Engineer: What surface does the binder cover on this target, the ribosomal protein bS18-alanine N-acetyltransferase from Rhodobacterales?

The target sequence is: MKPEKLANIHAAAFPKGRSWSTAEFRKMQDNPYTYLTTEEHGFAIWRSIANEAELLTIAVHPSQQNRGFGNSLMQNWMAQAAETANTAFLEVATNNASACKLYEKFGFLTVSLRKNYYAIEKGFIHAKLMRARLPFTHIQRAQ

The starting nanobody is: QVQLVESGGGLVQPGRSLRLSCAASGYPIEFFSMAWYRQAPGKQRELVASISFLDRTNYADSVKGRFTISRDNGKNTVYLQMNSLKPEDTAVYYCNVYNYDYWGQGTQVTVSS

A model of the two together, with the target as the first chain:
């Protein structure tokens, strides 16, 4: 997926937050520690250092949300990260209920709350750090 | 393995400046987000400043306009320029790979008459 398409999807998915520019996506792709996981209408960007992997952003085009692409992206990036890491983590706004719910489904638990700090580029006052063990064992669960 | 060593702390009078350094090894910092935290006695560790792998900076409200985070990728070093220091800035300052559990040992900054 080309940087221009990544930027278009990201801008559509984060209209009130600060989305990444095409140039910023090019810089991300030149980063040897950063990985791109794609689906037809979305992507996840994550990175790995030592035994830890961080989800940096995940976006599904708003026209295609609630069609399982978020679940598929989570499954795929976490499986790839598990090849080199035993822990995954991410930062999410405390008021982003849908994202928090998605992450909890994949074994992410809150380990820290970040208060009294502006994430102006993310448009959030408070965020939380969540962690999960890798590999994620997706056992068939009753729905 | 990431290792972080802070330096540049000391005792200074209010209104003066200090520059903290964080020398990193193990990985090139240019590809990571880096942060400075501080912890005063009896208080929780708080985020002071961050610089993202995309060079976006953020600052706590209490230091905005007085502190500047920067990095020199050639020296693999992160800096915190602290101007107009106040007694309230007294703390141990820690360098961190942002959101990772990799911390330096800290450097003490004391602002006192």
């Amino acid at each position: 997926m080309k940087p221009e398409k990544l930027a278009n999807i990201h801008a559509a998915a984060f209209p009130k937050g600060r989305s990444w520019s095409t140039a910023e996506f090019r810089k991300m792709q030149d980063n040897p520690y950063t990985y791109l996981t794609t689906e037809e209408h979305g992507f996840a960007i994550w990175r790995s250092i030592a035994n830890e992997a961080e989800l940096l952003t995940i976006a599904v085009h708003p026209s295609q949300q609630n069609r399982g692409f978020g679940n598929s992206l989570m499954q795929n990036w976490m499986a790839q990260a598990a090849e080199t890491a035993n822990t995954a983590f991410l930062e999410v706004a405390t008021n982003n209920a849908s994202a928090c719910k998605l992450y909890e489904k994949f074994g992410f638990l809150t380990v820290s709350l970040r208060k009294n700090y502006y994430a102006i580029e993310k448009g959030f006052i408070h965020a939380k750090l969540m962690r999960a063990r890798l590999p994620f064992t997706h056992i068939q669960r009753a729905q | 393995q990431v290792q972080l060593v802070e330096s540049g702390g000391g005792l200074v009078q209010p209104g003066r400046s200090l520059r903290l350094s964080c020398a990193a090894s193990g990985y090139p910092i240019e590809f990571f987000s880096m942060a400075w935290y501080r912890q005063a006695p009896g208080k929780q560790r708080e985020l002071v400043a961050s610089i993202s792998f995309l060079d976006r900076t953020n600052y706590a409200d209490s230091v905005k306009g007085r502190f500047t985070i920067s990095r020199d990728n050639g020296k693999n070093t992160v800096y915190l320029q602290m101007n107009s220091l106040k007694p309230e800035d007294t703390a141990v300052y820690y360098c961190n790979v942002y959101n990772y559990d990799y911390w330096g040992q800290g450097t003490q900054v004391t602002v006192s008459s």

Analyst: It spans a helix, several strands and adjoining loops, which mix aromatic and charged side chains. Numbering is sequential along each chain, with no antibody scheme. All structures and outcomes here are computed, not measured.

Engineer: If the starting design acquires p.Pro28Ile/p.Phe53Ala/p.Tyr102Trp, which way does binding move?

Analyst: Sharply downward, the prediction says, with no reliable placement on the target. Originally, CDR1's Pro28 rests against target Tyr33, CDR2's Phe53 meets target Trp20 and Leu56, and CDR3's Tyr102 has no steady partner. Alanine may leave a hydrophobic gap, but no change is isolated.

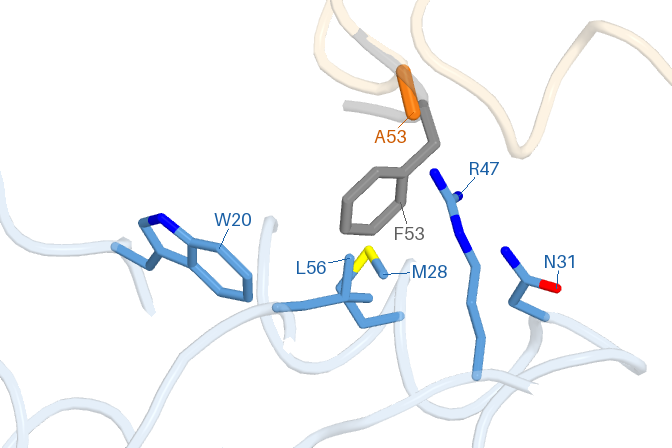
The site of p.Phe53Ala near target Trp20 and Leu56, with the old side chain gray, the new one orange and target residues blue. Here and below, any dashes link polar atoms that lie close in one sampled model; the text counts only contacts that most of the models share.

Engineer: Suppose someone swaps in p.Thr57Val. Is that an upgrade?

Analyst: More of a wash in predicted binding. Neither side chain at this CDR2 position steadily touches the target, so the starting sequence remains the working design.

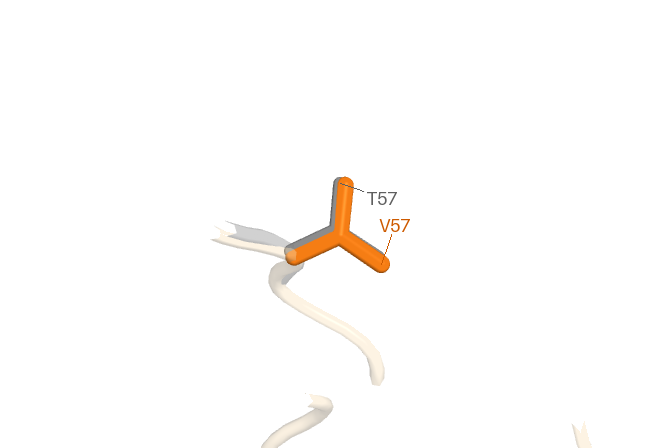
The site of p.Thr57Val, with no target residue close enough to draw.

Engineer: Where does p.Pro28Leu/p.Asn58Arg stand against the working design?

Analyst: Behind it in predicted binding, with an uncertain pose. The candidate replaces the proline against target Tyr33 and a CDR2 asparagine that only grazes target Tyr117. Losing proline's rigidity or adding arginine's bulk could be responsible.

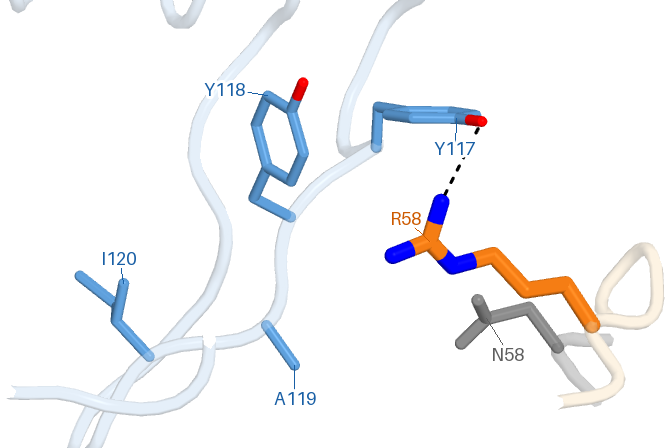
The site of p.Asn58Arg beside target Tyr117, Tyr118, Ala119 and Ile120.

Engineer: What does p.Ser33Leu/p.Leu54Phe/p.Asp55Gly do to target engagement?

Analyst: It probably weakens it, and no dependable pose emerges. In the working design, CDR1's Ser33 brushes target Arg47, while in CDR2 Leu54 lies against target Trp20 and Glu24, and Asp55 forms a salt bridge with target Lys27. Glycine cannot supply that charge, and the larger replacements may crowd the interface.

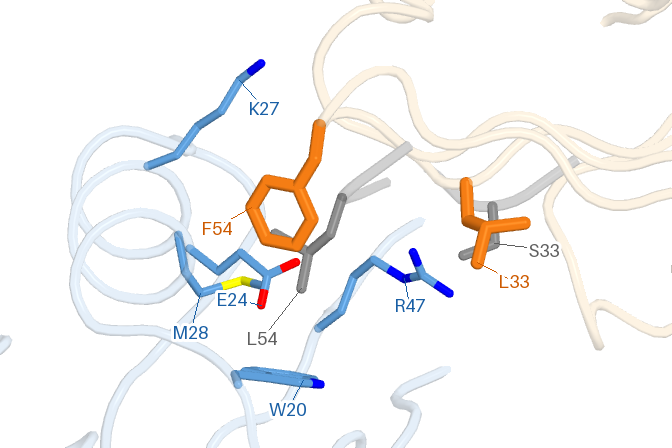
The sites of p.Leu54Phe and p.Ser33Leu with target Trp20, Glu24, Lys27 and Arg47.

Engineer: How does p.Phe31Gln/p.Tyr100Arg change binding?

Analyst: It boosts predicted binding, and this becomes the working design. In CDR3, Tyr100 lies against target Ile49 and Phe89. Arginine keeps Phe89 and adds salt bridges to target Glu52 and Glu54, despite the like charge of target Arg47 nearby.

In CDR1, Gln31 hydrogen-bonds to target Asn31, which phenylalanine merely touches. It keeps target Tyr33 and the backbone hydrogen bond to Arg47, and trades Pro32 for Ile49. Better polar pairing is a plausible reason, but the pose also shifts, and neither change can take sole credit.

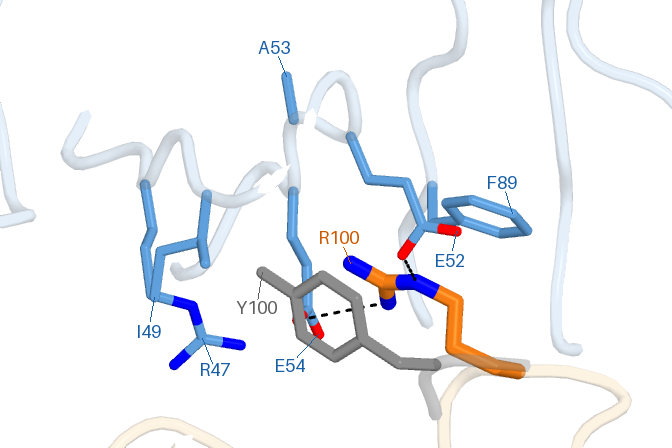
The site of p.Tyr100Arg among target Arg47, Ile49, Glu52, Glu54 and Phe89.

Engineer: With p.Tyr98Phe added, which direction does binding go?

Analyst: Probably nowhere, so it is not kept. This CDR3 ring still meets target Arg114 and Tyr117, but loses its Glu91 contact and the backbone hydrogen bond to Arg114. The binder's Asn99 gains a hydrogen bond to Glu91, which may compensate.

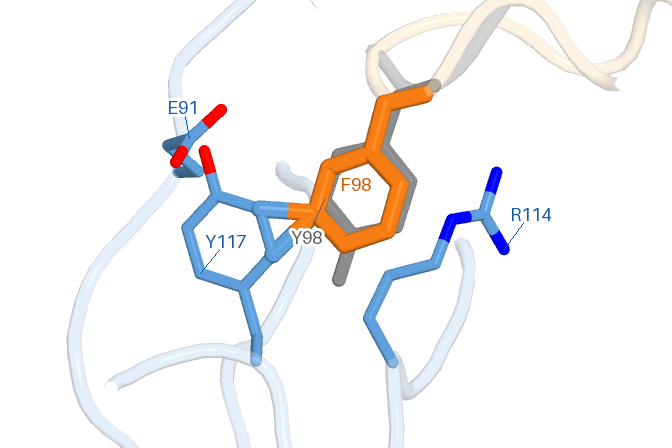
The site of p.Tyr98Phe with target Glu91, Arg114 and Tyr117.

Engineer: Would p.Gln31Asp be an upgrade?

Analyst: No, a predicted downgrade. Aspartate retains glutamine's contacts, so those don't explain it. Elsewhere, binder Phe32 loses target Arg47 and binder Asn99 stops nestling against target Glu54, while binder Tyr27 regains target Ile49. The shorter side chain may seat the loops differently.

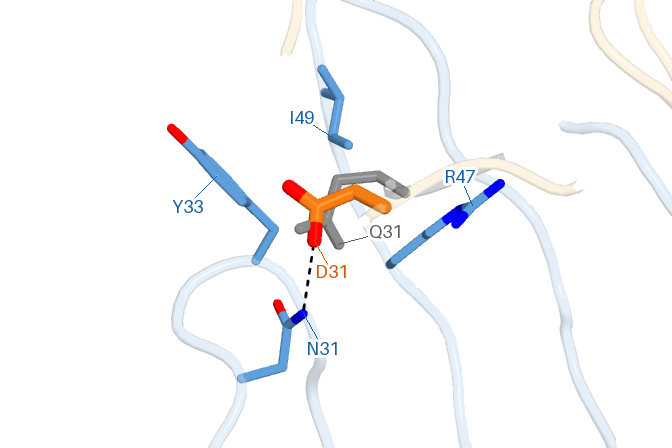
The site of p.Gln31Asp with target Asn31, Tyr33, Arg47 and Ile49.

Engineer: How does p.Leu54Asn/p.Tyr98Asp compare with the working design?

Analyst: Far behind in predicted binding, without a trustworthy pose. Asparagine is a polar replacement for a leucine now touching target Trp20, Glu24 and Met28. Aspartate removes the ring against target Arg114 and Tyr117 and may repel target Glu91. Either could hurt.

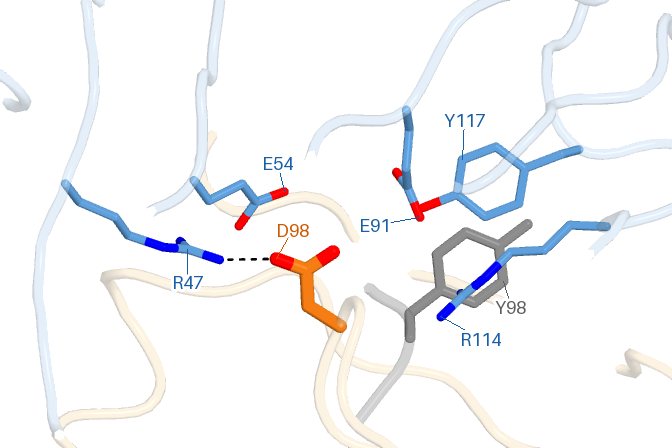
The site of p.Tyr98Asp with target Glu54, Glu91, Arg114 and Tyr117.

Engineer: What do you predict for engagement with p.Leu54Tyr/p.Asn58Glu?

Analyst: Much weaker engagement, and no settled placement. Tyrosine may be too bulky for leucine's spot by target Trp20 and Met28. Asn58 only skims target Tyr117, though the effect of a charge there cannot be separated out.

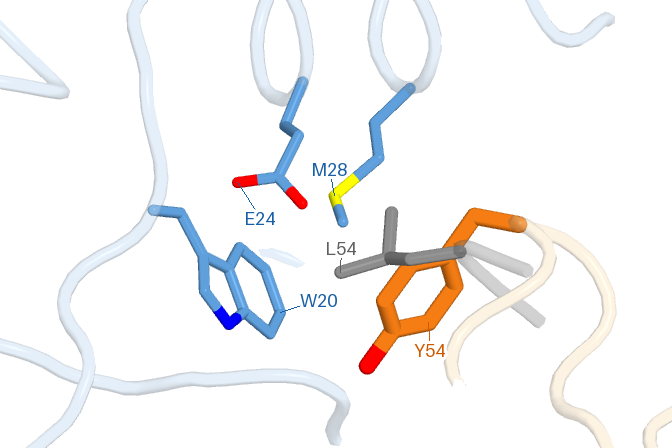
The site of p.Leu54Tyr against target Trp20, Glu24 and Met28.

Engineer: Briefly, what does p.Phe53Tyr/p.Arg56Asn do to binding?

Analyst: It severely erodes predicted binding and leaves the pose unresolved. CDR2's Arg56 forms a salt bridge with target Glu24 and hydrogen-bonds to the backbone of target Gly17 and Ser19. Asparagine lacks that charge and reach. Tyrosine also brings a hydroxyl to Phe53's hydrophobic site among target Trp20, Met28 and Leu56.

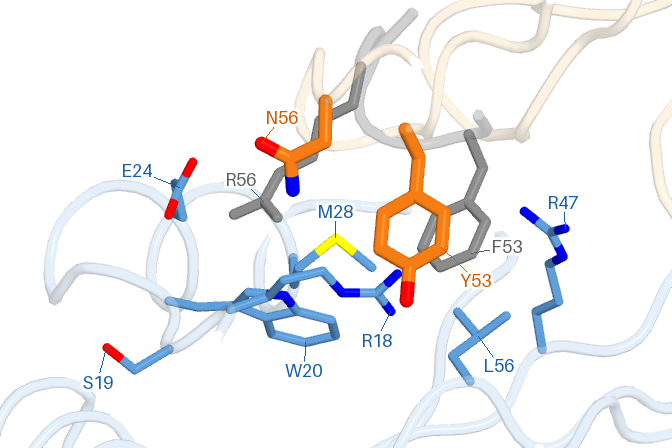
The sites of p.Phe53Tyr and p.Arg56Asn with target Ser19, Trp20, Glu24, Met28 and Leu56.

Engineer: If the working design takes on p.Tyr27Arg/p.Arg56Ser, where does binding head?

Analyst: Steeply downward, most likely, with no convincing pose. CDR1's Tyr27 has only a glancing contact with target Glu52, so I suspect the loss of Arg56's salt bridge and hydrogen bonds, though this pair cannot establish that.

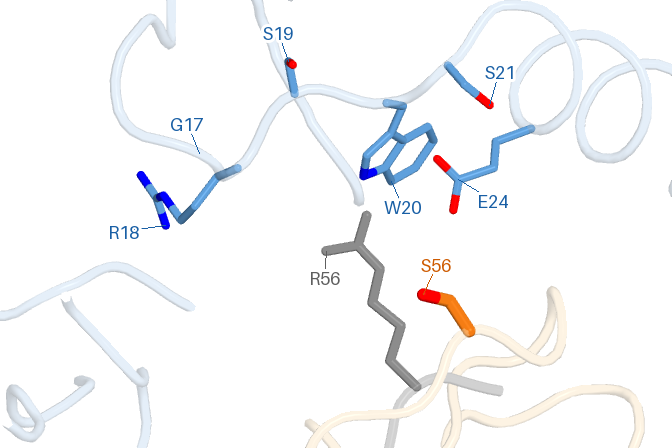
The site of p.Arg56Ser beside target Gly17, Ser19 and Glu24.

Engineer: Suppose p.Asn99Thr goes in. Does that improve binding?

Analyst: Yes, a predicted upgrade, and it is carried forward. At this CDR3 position, threonine keeps asparagine's hydrogen bond and close contact with target Glu54 but gives up target Leu129. The neighboring binder Arg100 gains a backbone hydrogen bond to target Arg114, so the branched side chain may set the loop more favorably.

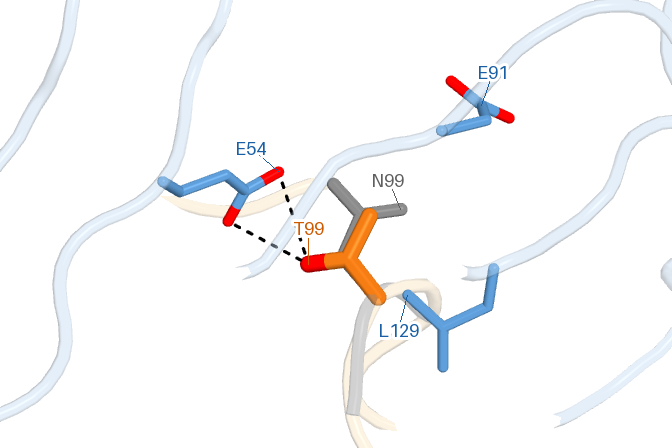
The site of p.Asn99Thr with target Glu54, Glu91 and Leu129.

Engineer: Where does p.Gln31Asn stand relative to that design?

Analyst: Behind it, as modelled. Asparagine keeps the hydrogen bonds to target Asn31 and Arg47 and the Ile49 contact, but leans on Arg47 in place of Tyr33. Since aspartate also falls short, glutamine's extra length seems useful.

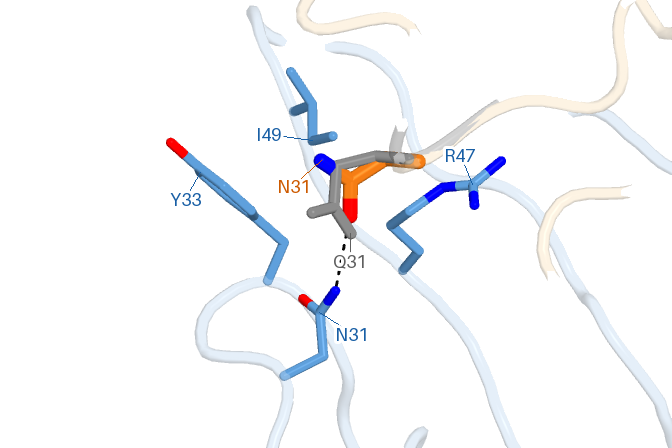
The site of p.Gln31Asn with target Asn31, Tyr33, Arg47 and Ile49.

Engineer: What consequence does p.Tyr27Ala/p.Tyr98Arg/p.Tyr102Arg have for engagement?

Analyst: Probably stronger engagement, and all these changes join the working design. Arg98 replaces tyrosine's hydrogen bond to target Glu91 with a salt bridge, keeps the Arg114 backbone bond and Tyr117 contact, and adds a hydrogen bond to Tyr117.

Binder Tyr27 and Tyr102, by now hydrogen-bonded to target Glu52, give that up: Ala27 just brushes target Ile49, and Arg102 has no steady partner. Binder Phe32 also loses target Arg47. Arg98 looks the likeliest source of the gain, but it is not tested alone.

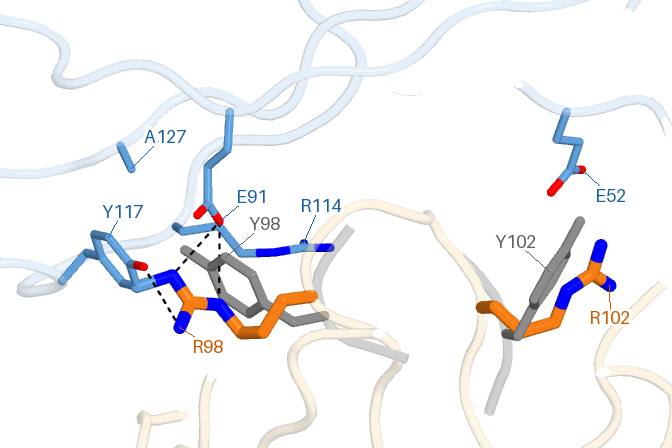
The sites of p.Tyr98Arg and p.Tyr102Arg with target Glu52, Glu91, Arg114 and Tyr117.

Engineer: And how does p.Arg56Lys/p.Arg98Gln alter binding?

Analyst: It erodes it in the prediction. Lys56 preserves the salt bridge to target Glu24 but loses the backbone bonds to Gly17 and Ser19. Gln98 still touches target Tyr117, without the Glu91 salt bridge or arginine's hydrogen bonds. Arginine's broad, charged tip may matter at either site.

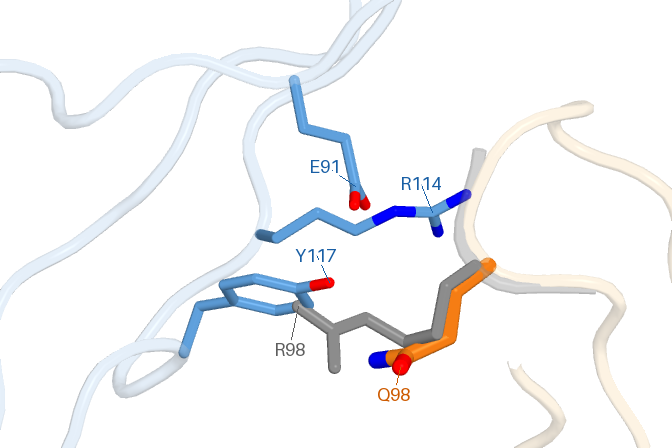
The site of p.Arg98Gln with target Glu91, Arg114 and Tyr117.

Engineer: Which design comes out best overall?

Analyst: The one carrying p.Tyr27Ala/p.Phe31Gln/p.Tyr98Arg/p.Asn99Thr/p.Tyr100Arg/p.Tyr102Arg. Its predicted binding is far better than the start's, with moderate confidence in the interface.

Its sequence is: QVQLVESGGGLVQPGRSLRLSCAASGAPIEQFSMAWYRQAPGKQRELVASISFLDRTNYADSVKGRFTISRDNGKNTVYLQMNSLKPEDTAVYYCNVRTRDRWGQGTQVTVSS

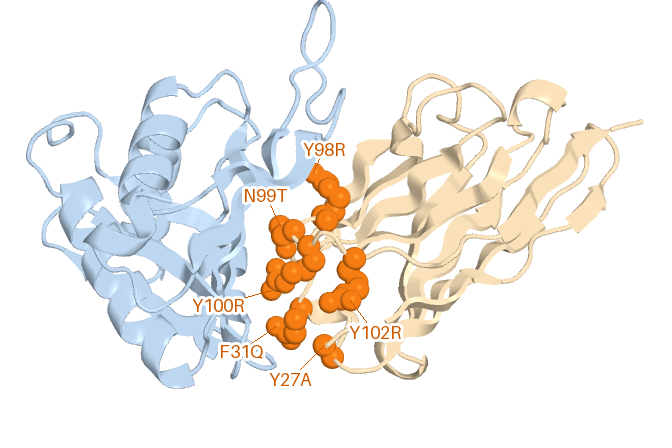
The whole final complex, with the target pale blue, the binder pale orange and side chains that differ from the start as orange spheres.

Engineer: So what does this target want from a binder?

Analyst: The predictions favor positive charge facing its glutamates: binder Arg56 for Glu24 and the nearby loop backbone, Arg98 for Glu91, and Arg100 for Glu52 and Glu54. They favor threonine at binder position 99 and glutamine at 31. The best design also keeps hydrophobic Phe53 and Leu54 against target Trp20 and Met28, Asp55 opposite target Lys27, and Pro28 against target Tyr33.

They argue against shortening Gln31 to aspartate or asparagine. Candidates replacing binder Pro28, Phe53, Leu54 or Arg56 all fare worse too, though always with other changes present, so those warnings are less certain.